User: The target is a GNAT family N-acetyltransferase from Bacillota.

Target sequence: MNIKLIPAKEEHCDLLFKWVNDETVRKNSFNTNEIDYEQHKKWFENKIKSSNTFIYICYIDKKIPIGQIRVDMEDGIGFIDYSIDKKYRGQGYGTKLLKEIVNKFKNEVRNIRRLVGKVKIENIPSQKAFAKAGYRHEKKNDYIEYYIDL

Starting binder: MEDVYYINFTEEEIKSSPEPNRLELSDDVYSLLLKLNKGKPFYAEIKGKRYKAKVVKDGDKKYLEILE

Expert: All structures and binding effects here are computed predictions, not experimental measurements.

User: The first trial combines I7L, D28Y, L32N and L36G in the binder. What happens?

Expert: Predicted binding is greatly reduced. Originally, Ile7 rests on the target's Ile64, Asp28 and Leu32 on its Met1, and Leu32 and Leu36 on its Tyr88. The variant has no reliable placement. Removing two greasy leucines may contribute, but no swap is isolated. The starting design remains the template.

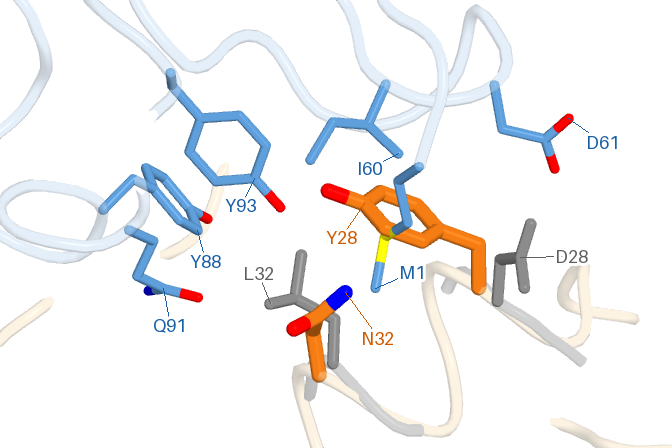
D28Y and L32N overlaid on the earlier pose near Met1 and Tyr88, with old side chains gray, new ones orange and target residues blue. In every panel, a dashed line is a polar contact in that particular model; a bond that most other predictions lack is treated as absent in the text.

User: What about I7V, N8A, L36Q and Y43L?

Expert: This set is predicted to improve binding and becomes the template. Val7 keeps the contact with the target's Ile64, which the binder's Leu32 now also reaches. Ala8 gives up Asn8's contacts with target Tyr59 and Lys62 but retains the backbone-to-backbone hydrogen bond with Lys63. Gln36 still lies against target Tyr88, and its polar tip can hydrogen-bond, adding links to Gln91 and the Lys87 backbone. Position 43 has no lasting target contact either way. The credit belongs to the group.

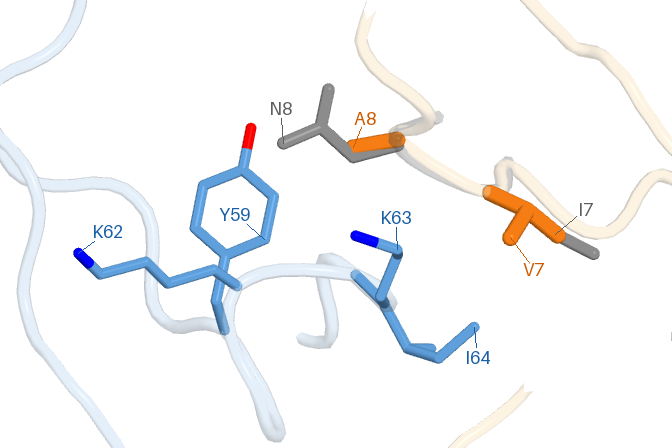
N8A and I7V beside the target's Tyr59, Lys62, Lys63 and Ile64.

User: How do E19N and Y51V fare?

Expert: They are predicted to stabilize the complex, and both join the template. Neither position steadily touches the target before or after, so the effect is presumably indirect. The binder's Asp3 gains salt bridges to target Lys18 and Lys87, despite nearing the like-charged Asp85, while binder Gln36 loses its bond to Gln91.

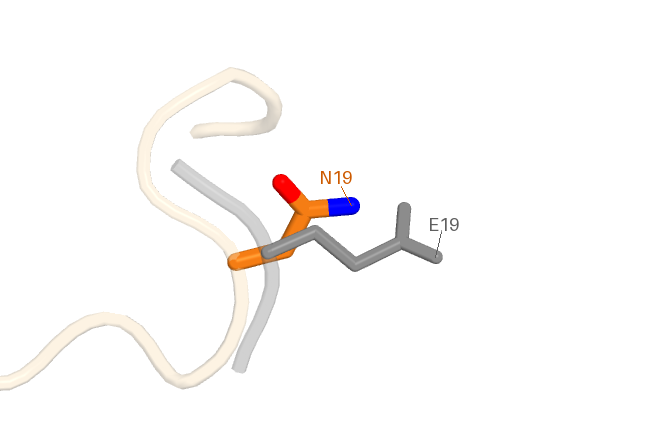
E19N, with no target residue close enough to draw.

User: And A8E with L33V?

Expert: The pair is predicted to be very harmful. Glu8 keeps the backbone pairing and adds a hydrogen bond to the target's Tyr59, but brings its negative charge near the target's Glu11. In the binder's second helix, Leu33 presses against target Ile64, which the shorter valine only grazes. Binder Tyr5 also loses target Tyr88. Repulsion, weaker packing or both could be responsible.

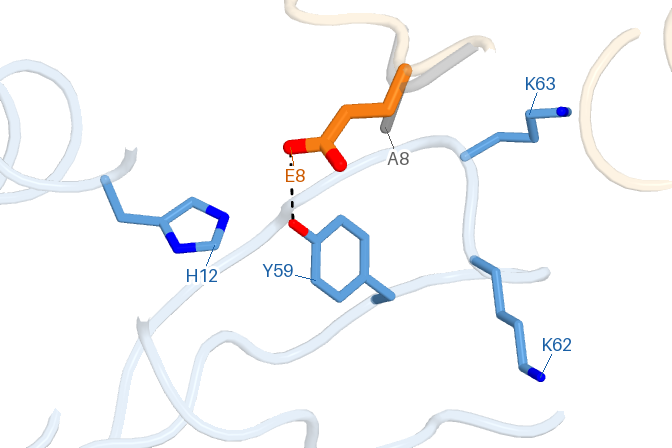
A8E near the target's His12, Tyr59, Lys62 and Lys63.

User: What does K52R do?

Expert: It is predicted to be helpful, so the template takes on Arg52. Both side chains are positive, and neither makes sustained contact with the target from this binder strand. The contacts do not explain the gain.

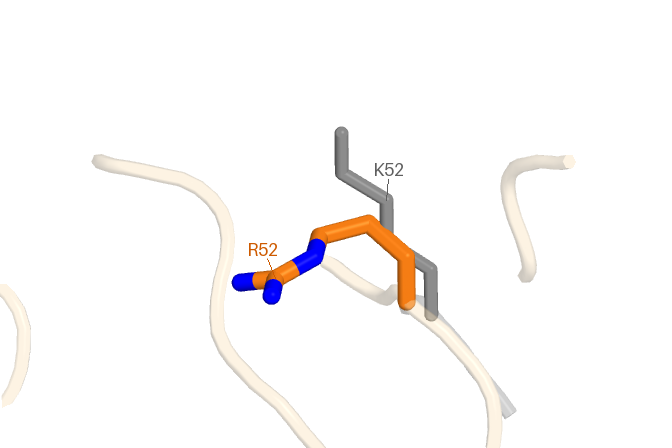
K52R, with no target residue within drawing range.

User: What happens with F9I?

Expert: This variant is expected to be a much weaker binder. Phe9 lies against the target's Lys63, whereas isoleucine hardly reaches it, and binder Asp3 loses both salt bridges. A broad ring probably covers the hydrocarbon stem of lysine better than a smaller, branched side chain.

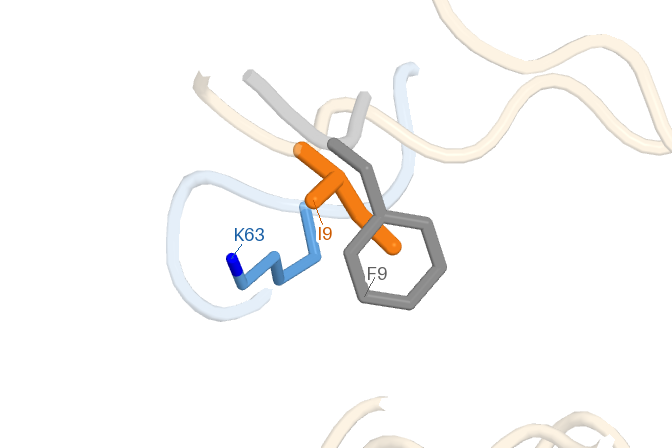
F9I beside the target's Lys63.

User: How about D28P?

Expert: It is predicted to destabilize the complex severely. Proline touches the target's Met1 just as aspartate does, though the binder's Val7 loses the contact it has in the template with target Lys63. Position 28 is in the second helix, where proline's rigid ring and missing amide hydrogen may disturb the local backbone.

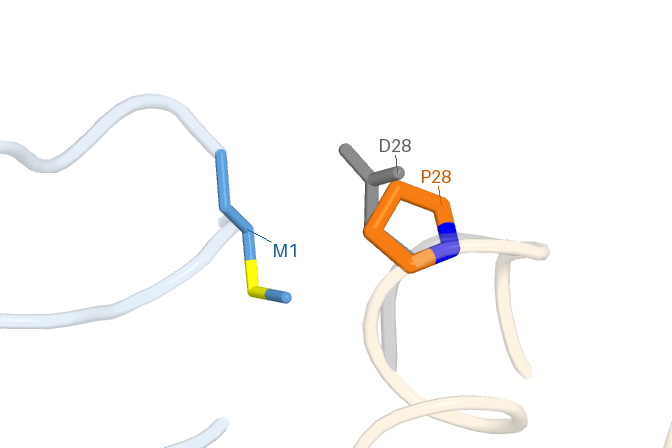
D28P next to the target's Met1.

User: What does the trial of A8F show?

Expert: Predicted binding is reduced. Phe8 preserves alanine's backbone pairing and packing with the target's Lys63 and adds another hydrogen bond to it, but binder Val7 comes away from that lysine. The ring finds no new partner, so its bulk may simply unsettle the loop.

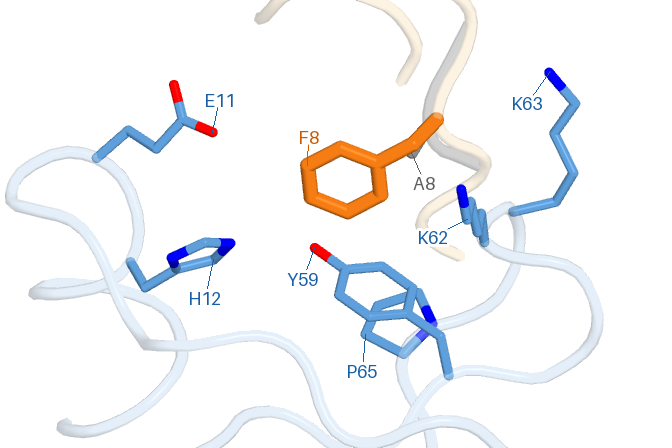
A8F among the target's Glu11, His12, Tyr59, Lys62, Lys63 and Pro65.

User: And V29S?

Expert: It is predicted to impair binding. Val29 nestles against the target's Asp61, Lys63 and Ile64. Serine hydrogen-bonds to Asp61 and still touches Ile64, but loses Lys63. Elsewhere, binder Leu32 gains target Ile60 while Val7 loses Ile64. The new polar bond apparently fails to repay the lost nonpolar packing.

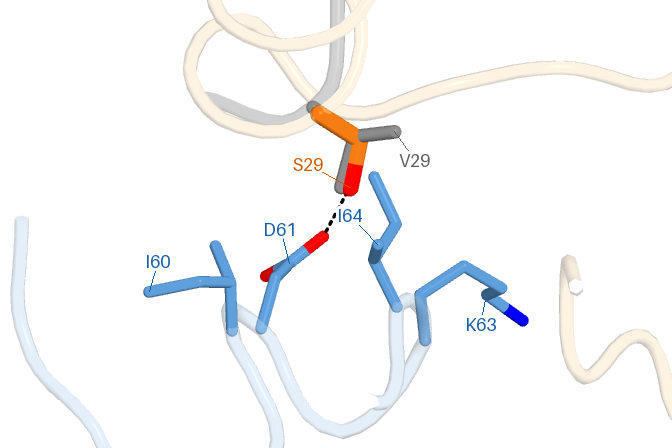
V29S facing the target's Ile60, Asp61, Lys63 and Ile64.

User: What comes of Y5E, V7M, A8W and L32R together?

Expert: They are predicted to be highly harmful, leaving no dependable binding position. In the template, Tyr5 covers the target's Lys87 and Tyr88, Val7 and Ala8 line its Lys63, and Leu32 spans its Met1, Ile64 and Tyr88. Placing charges at two packing positions while enlarging two loop residues could disrupt the fit in several ways.

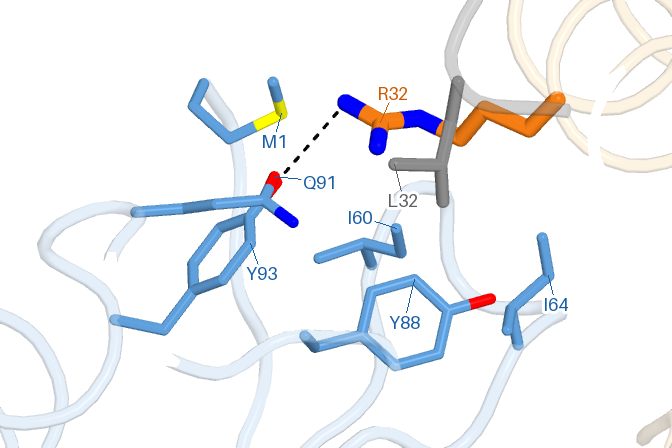
L32R near the target's Met1, Ile64 and Tyr88.

User: How does D3F do alongside S31H?

Expert: Predicted binding drops sharply. Phe3 leans on the target's Lys86 and Lys87, but an uncharged ring cannot replace Asp3's salt bridges to Lys18 and Lys87. Binder Val7 also loses target Lys63, while position 31 has no stable target contact in either form. The missing charge is a plausible cause, though S31H may contribute.

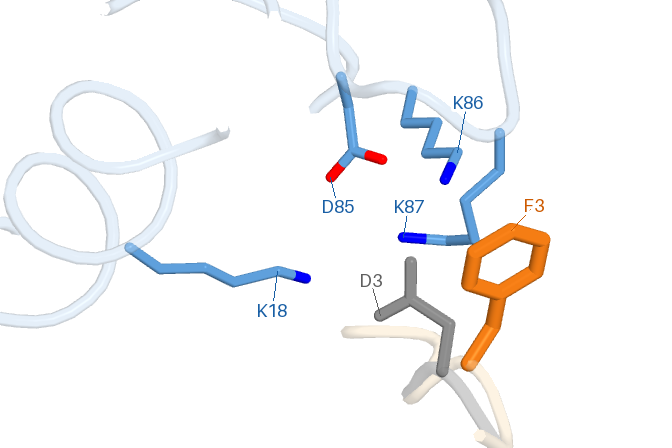
D3F among the target's Lys18, Asp85, Lys86 and Lys87.

User: What if A8E is paired with L33G?

Expert: A far weaker binder is expected. Glu8 again keeps the backbone pairing and bonds to the target's Tyr59, while glycine abandons Leu33's contact with target Ile64 and may loosen the helix. Binder Tyr5 loses target Tyr88, and Val7 and Val29 lose Lys63. Both Glu8 trials also shrink position 33, so the effects cannot be separated.

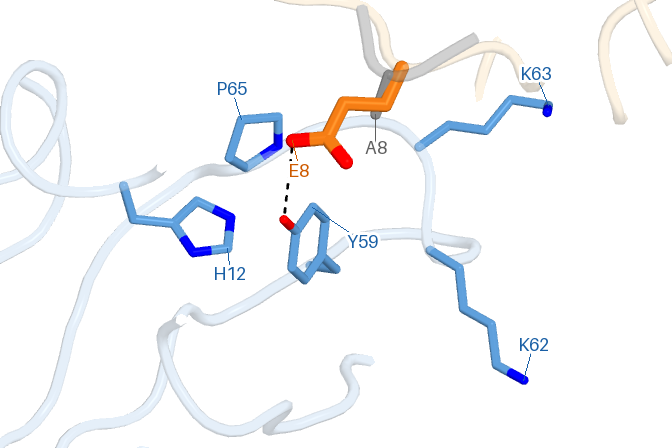
A8E with the target's Tyr59, Lys63 and neighboring residues.

User: What about V7P?

Expert: The swap is predicted to impair binding greatly. Val7 sits against the target's Lys63 and Ile64, but with proline the binder has no convincing placement. Proline restricts backbone angles, which may prevent neighboring Ala8 from pairing with the target's strand.

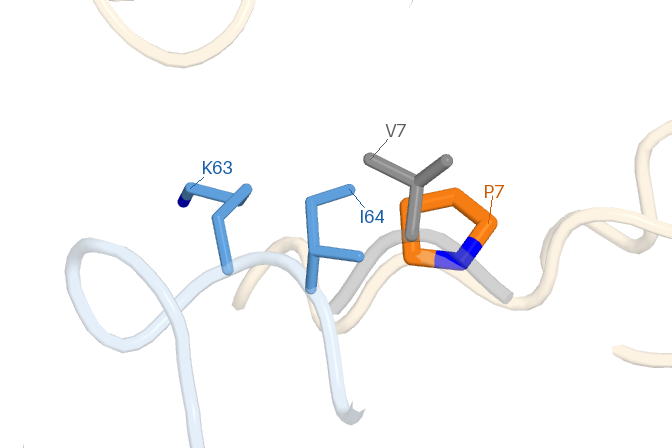
V7P overlaid on the earlier pose beside the target's Lys63 and Ile64.

User: How do Y5K, Y6F, F9L and E13Q fare?

Expert: Together they are predicted to destabilize the complex strongly, and the new contacts are uncertain. Lys5 replaces a ring lying against the target's positive Lys87, and Phe6 removes the hydroxyl from a ring touching target Leu15 and Pro65. Leu9 and Gln13 take away the ring and the salt-bridging charge that hold target Lys63. Any of these might matter.

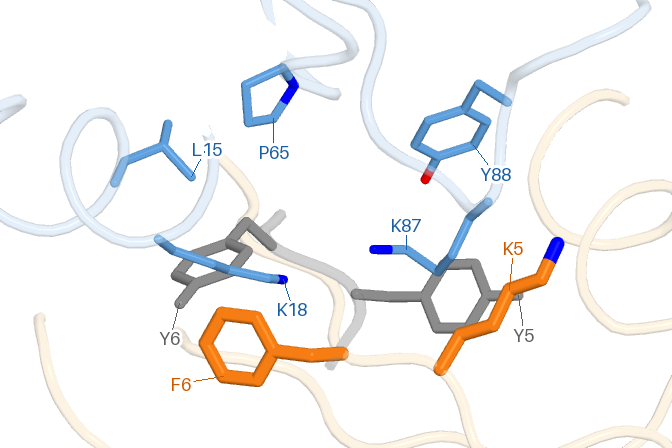
Y6F and Y5K overlaid on the earlier pose near the target's Leu15, Pro65, Lys87 and Tyr88.

User: And V4E, S26K, L32Y and L33F?

Expert: Predicted binding is much reduced, with no trustworthy arrangement of the complex. In the template, Val4's backbone hydrogen-bonds to the target's Lys87, Ser26 bonds to its Asp61, and both leucines meet its Ile64. Larger rings might crowd that patch, but the two new charges could equally be involved.

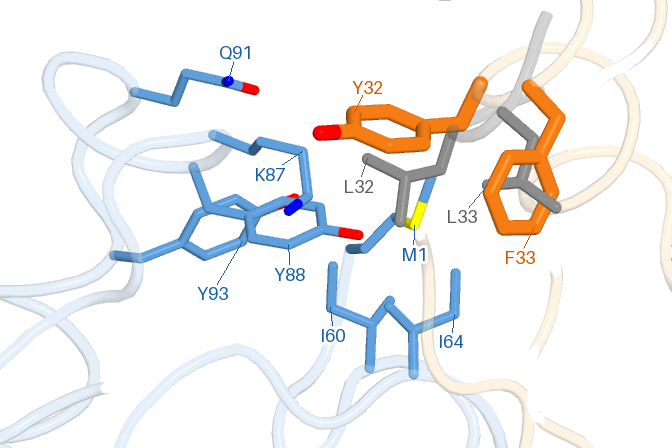
L32Y and L33F near the target's Met1, Ile64 and Tyr88.

User: What happens with Y5S and Y6F?

Expert: A large loss of binding is predicted. Ser5 only brushes the target's Lys87 and gives up Tyr88, whereas Phe6 retains tyrosine's contacts with target Leu15 and Pro65. Binder Gln36 gains packing against Lys87, and Val7 loses Lys63. Losing the ring at position 5 looks the likelier cause, although neither swap is tested alone.

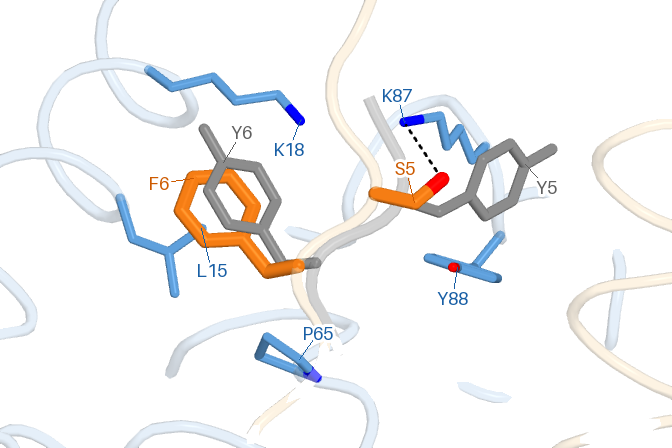
Y6F and Y5S by the target's Leu15, Pro65, Lys87 and Tyr88.

User: Which design is best overall, and what does this target want?

Expert: The best carries I7V, N8A, E19N, L36Q, Y43L, Y51V and K52R. It is expected to be a much stronger binder than the start, with a confidently modelled interface.

Final binder: MEDVYYVAFTEEEIKSSPNPNRLELSDDVYSLLLKQNKGKPFLAEIKGKRVRAKVVKDGDKKYLEILE

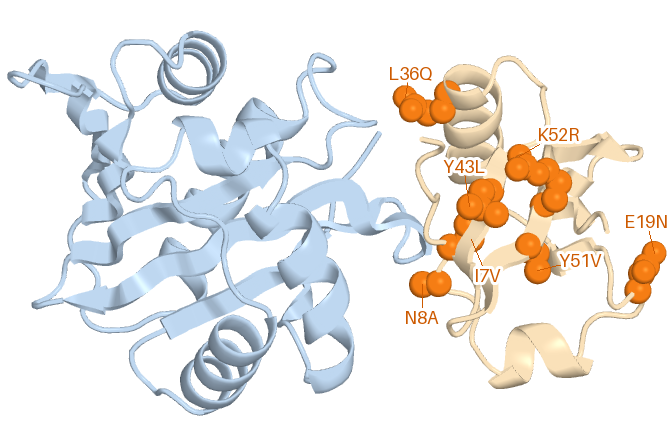
The final complex, with the target pale blue, the binder pale orange and side chains that differ from the start as orange spheres.

The predictions favor a binder loop and helix that converge on the target's Lys63 and Ile64. The preferred loop has a negative Asp3 between target Lys18 and Lys87, aromatic rings at 5 and 6, a compact Val7, and a small Ala8 whose backbone pairs with Lys63. Binder Phe9 and Glu13 give that lysine a ring to rest on and an opposite charge.

In and just before the second helix, they favor aliphatic Val29, Leu32 and Leu33 around target Ile64, flanked by hydrogen bonds from Ser26 to target Asp61 and from Gln36 to the target's Lys87 backbone.

Single swaps argue against proline at 7 or 28, phenylalanine at 8, isoleucine at 9 and serine at 29. Combined swaps suggest, less firmly, avoiding loss of the charge at 3, the ring at 5 or the leucines at 32 and 33. An added hydrogen bond does not guarantee better predicted binding, especially when nonpolar packing is lost with it.